# A nanobody against quinol monooxygenase YgiN

## The starting interface

The starting design was a 126-residue nanobody that met its target mainly through CDR3, with support from CDR1 and CDR2. The target was quinol monooxygenase YgiN from Cytophagales, or possibly one domain of it.

Target sequence: MALSTEQAFSQPKPQLVRMAQIVVDPAQLEAYNAALKEEIDASIRLEPGVLTLYAMSEKDNPTHITILEIYADSAAYKAHIQTPHFLKYKTGTKDMVTSLKLVETVPLIPGMKIKE

Starting nanobody: QVQLQESGGGLVQAGGSLTLSCAVSGLILVLDAVGWFRQAPGKEREFVAAIDLKRGRTYYTDSVKGRFTISRDNAKNTVFLQMNSLKPEDTAVYYCAASPQYDGDSPFLEIDVAYWGQGTQVTVSS

Residues are numbered sequentially along each chain, not by an antibody scheme. All structures were predicted, and every binding outcome was computed from them rather than measured.

In CDR3, Pro100 and Gln101 lay against the target's helical surface around Phe86, Asp103 met a strand at Leu102, and Asp112 formed a salt bridge with Arg18. In CDR1, Val30 touched the target's Leu87 and Asp32 paired with Lys90. From CDR2, Lys54 hydrogen-bonded to the backbone of the target's Val97.

## CDR3 on the helical face

With Q101L present, the binder's predicted hold on the target stayed about the same. Gln101 had packed against the target's Phe86 and Leu102 and hydrogen-bonded to Lys90. Leucine gave up that bond and lay among Tyr77, Ile81 and Phe86, so nonpolar contact may have offset the polar loss. The starting design was retained.

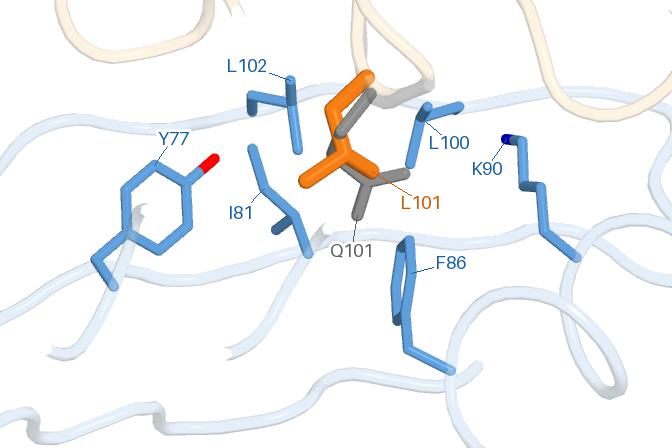
The Q101L replacement near target Tyr77, Ile81, Phe86 and Lys90, with the old side chain gray, the new one orange and target residues blue. Each close-up shows one of several predicted models, with close polar atoms joined by dashes; the description keeps to bonds found in a majority of the models.

Once Y115I was introduced, the nanobody became a weaker binder in the model. Tyr115 had rested against the target's Gln82, whereas the shorter isoleucine found no stable partner. The neighboring Ala114 also lost its backbone hydrogen bond to Gln82. New polar contacts elsewhere apparently did not compensate, and the mutant was dropped.

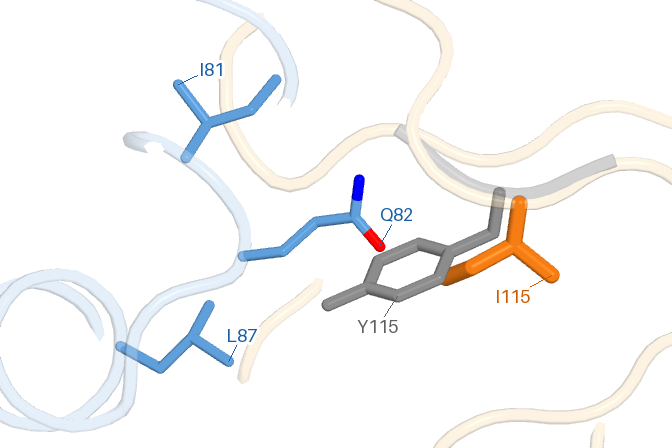
The Y115I replacement beside target Ile81, Gln82 and Leu87.

The L29S+P100L+Q101L mutant was predicted to bind less well than the starting design. In CDR1, Ser29 gained a backbone hydrogen bond to the target's Lys94. Leu100 kept proline's contacts with Ile81, Phe86 and Lys90 but not Leu87, and Leu101 again lacked the bond to Lys90. Because Q101L alone had been neutral, the other replacements, or the combination, probably caused the decline.

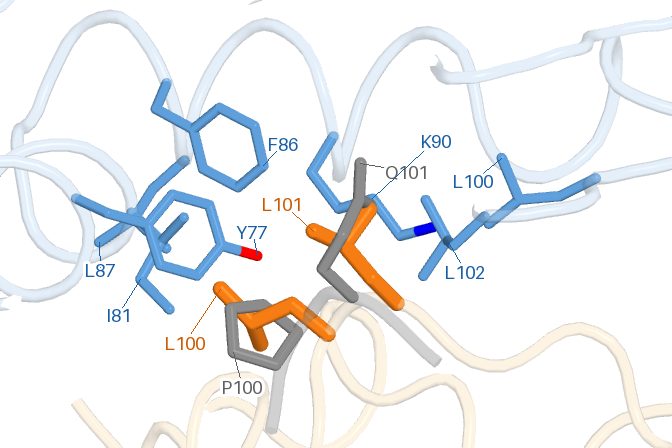
P100L and Q101L among target Tyr77, Ile81, Phe86, Leu87 and Lys90.

## CDR1 and the flank of CDR3

For V30I+I111W, computed affinity decreased relative to the best design so far. Ile30 added the target's Thr91 to its contact with Leu87. In CDR3, Ile111 had touched the target's Leu16 and Ser74, and tryptophan spread further, onto Arg18, Tyr77 and Glu104. Meanwhile, the binder's Pro100 lost contact with Leu87. The extra bulk may have shifted the loops, although neither replacement could be blamed individually.

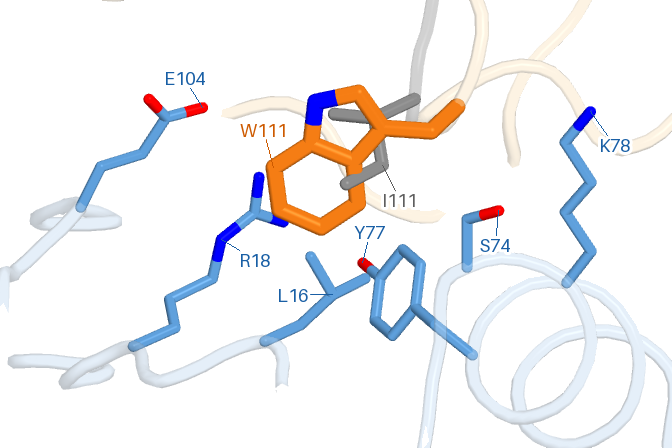
The I111W replacement near target Leu16, Arg18, Ser74, Tyr77 and Glu104.

For this binder, V30A helped predicted binding. Alanine still touched the target's Leu87, as valine had, and the adjacent Leu31 gained a backbone hydrogen bond to Lys94. A lone methyl group may have let CDR1 settle more comfortably against the helical surface. This mutant became the best design so far.

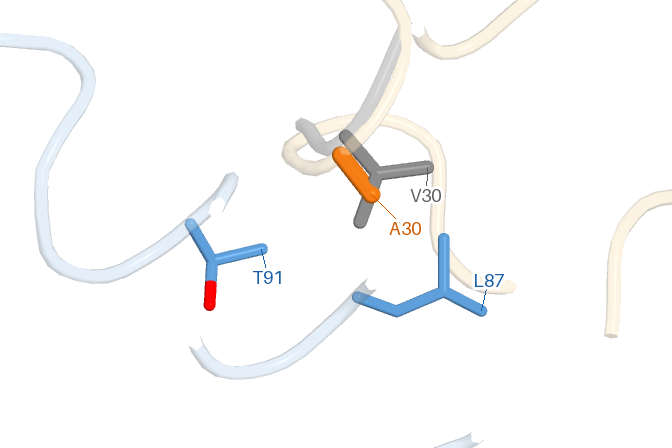
The V30A replacement beside target Leu87 and Thr91.

With A30S+D32I+A114T in place, the modelled hold loosened. Ser30 still touched the target's Leu87, but uncharged Ile32 could not reproduce the salt bridge to Lys90, and Leu31 lost its bond to Lys94. In CDR3, Thr114 stayed against the target's Ile81 and Gln82 without alanine's backbone hydrogen bond to Gln82. These polar losses offered a plausible explanation, and the replacements were discarded.

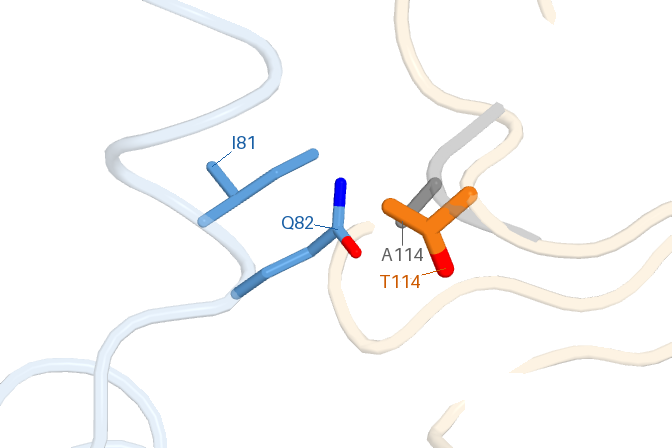
The A114T replacement against target Ile81 and Gln82.

Introducing D105S+I111L made the nanobody a tighter binder in the prediction. Position 105 had no lasting target contact as either aspartate or serine. Leu111 preserved the contacts with the target's Leu16 and Ser74, and added packing against Tyr77 and a backbone hydrogen bond to Lys78. Leucine, which branches further from the backbone than isoleucine, may have fitted better, though removing the charge at 105 could also have mattered. Both replacements joined V30A in the best design so far.

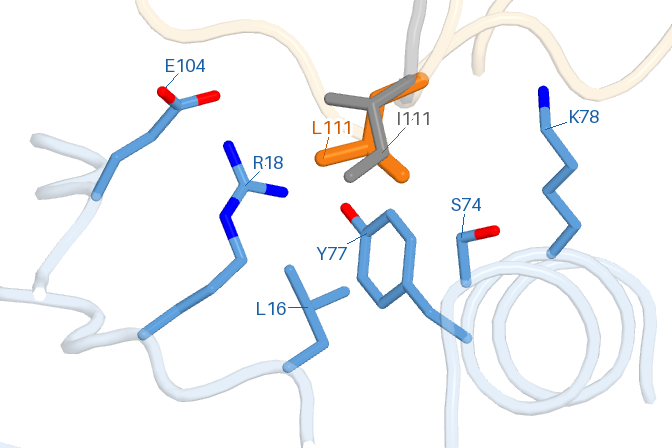
The I111L replacement among target Leu16, Ser74, Tyr77 and Lys78.

## The strand edge and nearby loop positions

The D103F mutant was expected to bind the target less well. Asp103 had lain along the target's Leu100, Lys101 and Leu102, hydrogen-bonding to the backbone of Leu102. Phenylalanine, whose ring cannot make that bond, touched only Ser99 and Leu100. The site appeared to need a polar partner for the exposed strand backbone.

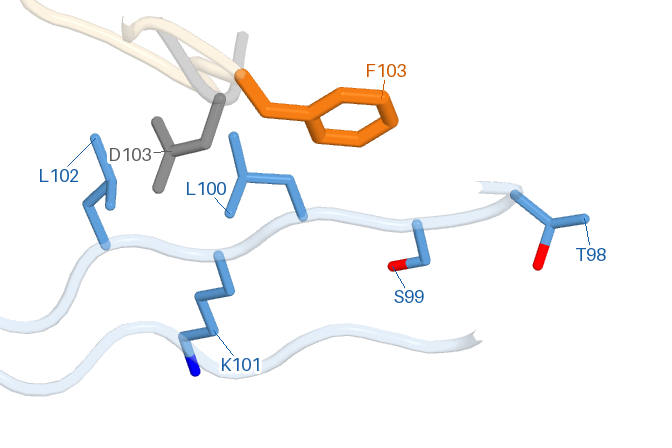
The D103F replacement along the target strand from Thr98 to Leu102.

For D103L, predicted affinity fell far below that of the best design so far. Leucine retained packing only against the target's Leu102, with no hydrogen bond, and the binder's Val113 lost a backbone bond to Lys78. Leucine resembles aspartate in shape, so the result suggested that the carboxylate itself mattered. Asp103 was kept.

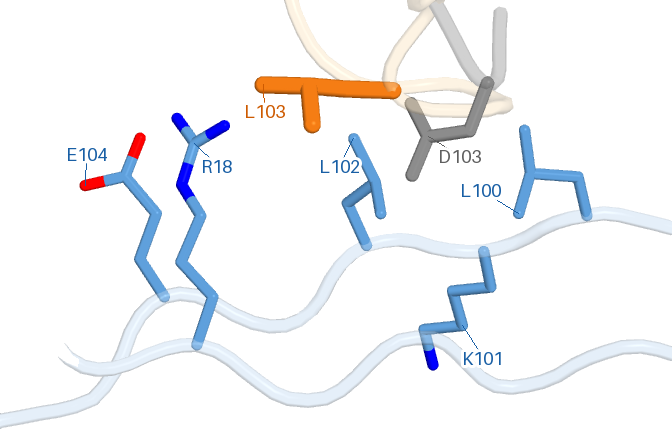
The D103L replacement near target Leu100, Lys101 and Leu102.

D52S+G104S+F108L was roughly neutral for computed binding. Position 52 in CDR2 and positions 104 and 108 in CDR3 made no persistent target contact before or after replacement, which probably explained their tolerance. Some contacts were gained and others lost elsewhere, and the mutant was not carried forward.

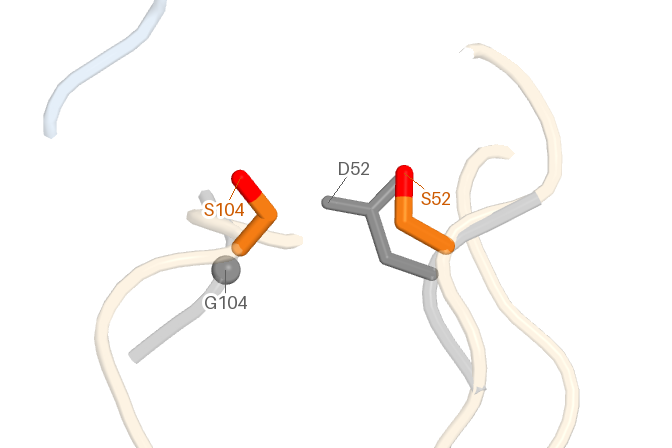
The D52S and G104S replacements, with no target residue close enough to be drawn.

With A30Q+D103N+A114T, the predicted hold loosened greatly. Asn103 hydrogen-bonded to the backbone of the target's Leu100 instead of Leu102, while Thr114 kept its packing against Ile81 and Gln82. Gln30 still touched the target's Leu87, but the nearby binder residue Leu27 lost contact with Leu87 and Thr91. Both the altered strand bond and crowding in CDR1 may have contributed.

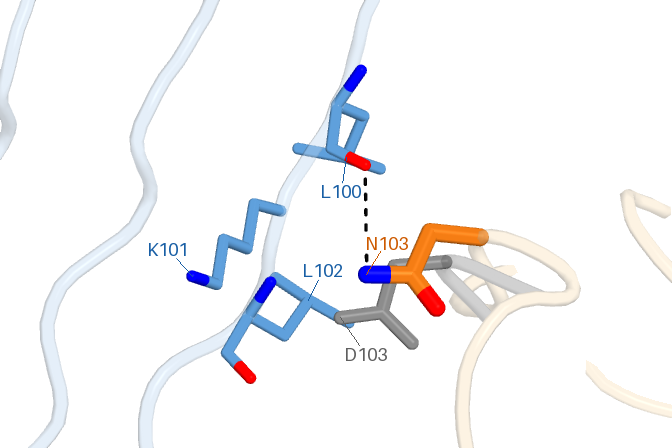
The D103N replacement beside target Leu100, Lys101 and Leu102.

## The nonpolar patch and surrounding charges

Once Q101V+S106Q+F108L was introduced, the model indicated a tighter binder. Val101 surrendered glutamine's hydrogen bond to the target's Lys90 but kept Phe86 and Leu102 and added Ile81. Gln106 only grazed Leu102, and Leu108 remained without a stable contact. A compact nonpolar side chain plausibly suited this patch, where the longer leucine had given no gain, but valine's effect was not isolated. All three replacements entered the best design so far.

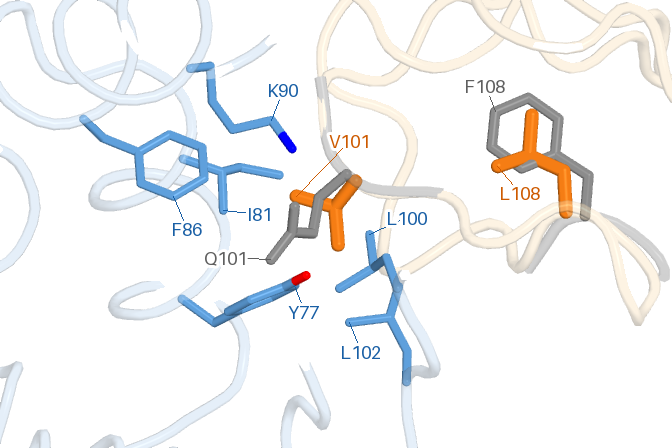
Q101V and F108L, shown with target Tyr77, Ile81, Phe86, Lys90 and Leu102.

The D32P+D103T+D112L mutant was predicted to bind far more weakly. It could not be placed reliably on the target, so its contacts were unknown. Asp32 had by now paired with the target's Lys90 and Lys94, Asp103 with the Leu102 backbone, and Asp112 with Arg18 and Tyr77. Removing these carboxylates together probably stripped the interface of its polar anchors.

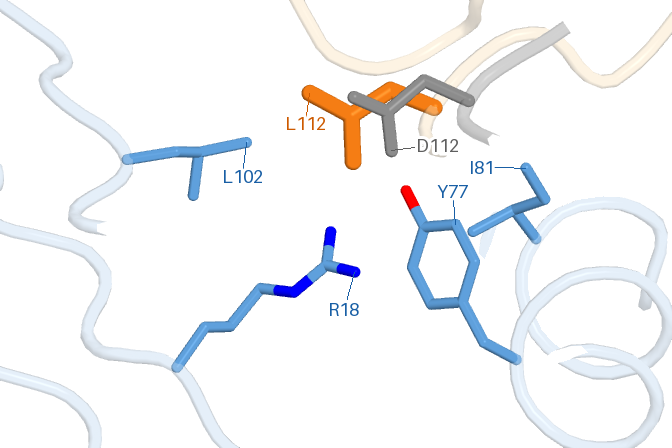
The D112L replacement near target Arg18, Tyr77, Ile81 and Leu102.

For P100V, computed affinity decreased relative to the best design so far. Valine still packed against the target's Ile81 and Phe86 and kept the backbone bond to Lys90, but it lost Leu87, as leucine had at this position. The binder's Val101 and Asp103 also lost packing against Leu102. Proline restricts backbone rotation and may have held this stretch of CDR3 in shape, so it remained.

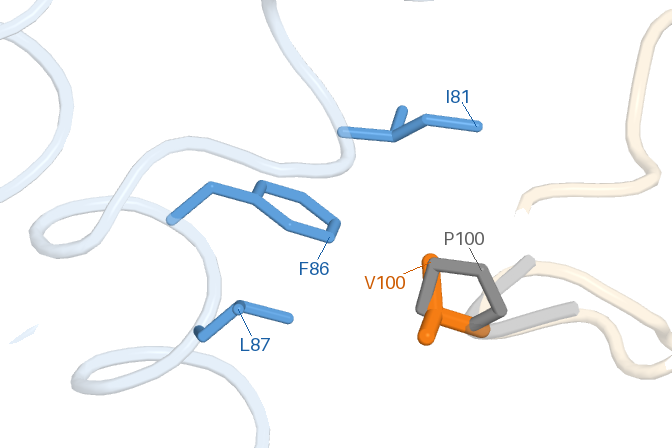
The P100V replacement against target Ile81, Phe86 and Leu87.

D32E+D103Y+D112Q severely hindered predicted binding. No dependable binding arrangement emerged, so the new contacts could not be interpreted. Glu32 preserved the negative charge, but Tyr103 put a bulky ring where aspartate had bonded to the strand, and neutral Gln112 could not form a salt bridge with the target's Arg18. Their separate costs remained unresolved.

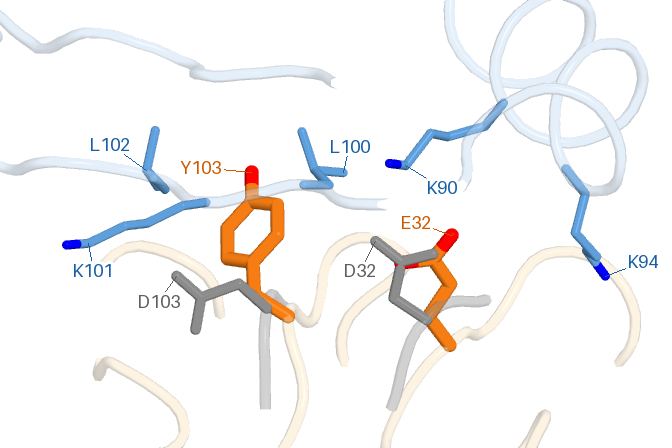
D32E and D103Y, shown with target Lys90, Lys94, Leu100, Lys101 and Leu102.

With A30V+V101Q+L111I present, the modelled hold loosened. These replacements restored the starting residues at those positions. Val30 touched the target's Leu87 and Thr91, while the binder's Leu27 lost both. Gln101 regained its bond to Lys90 but left Ile81, and the backbone bonds from positions 110 and 111 to Lys78 disappeared. The result supported Ala30, Val101 and Leu111 as a group, and they were retained.

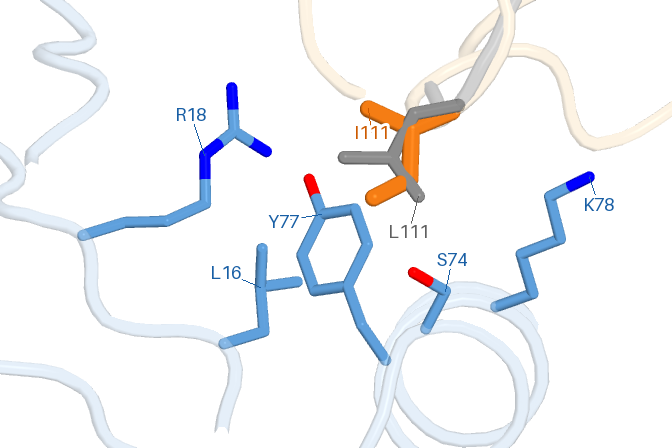
The L111I replacement near target Leu16, Ser74, Tyr77 and Lys78.

## What the target favored

The best design overall carried V30A+Q101V+D105S+S106Q+F108L+I111L. Its interface was modelled with confidence, and its predicted binding was far better than that of the starting nanobody.

Final nanobody: QVQLQESGGGLVQAGGSLTLSCAVSGLILALDAVGWFRQAPGKEREFVAAIDLKRGRTYYTDSVKGRFTISRDNAKNTVFLQMNSLKPEDTAVYYCAASPVYDGSQPLLELDVAYWGQGTQVTVSS

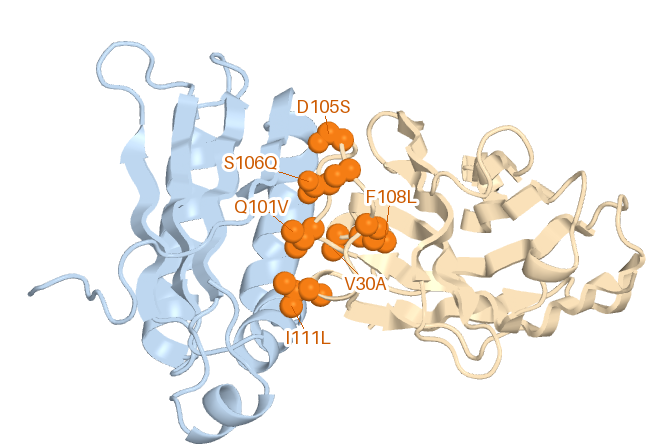
The final complex, with the target pale blue, the binder pale orange and side chains that differ from the start shown as orange spheres.

The predictions favored compact nonpolar side chains against the target's helices: Ala30 at Leu87, Pro100 and Val101 around Ile81 and Phe86, and Leu111 beside Tyr77. Of the adopted replacements, only V30A was tested alone. Tyr115 was also preferred to isoleucine near the target's Gln82.

Around this packing, the predictions favored aspartates. The evidence was clearest for Asp103 at the target's Leu102 backbone. Asp32, facing Lys90 and Lys94, and Asp112, facing Arg18, were supported only by combined replacements. The changes to avoid were nonpolar residues at 103, loss of Pro100, removal of the salt bridges and, less certainly, extra bulk at 30 or 111.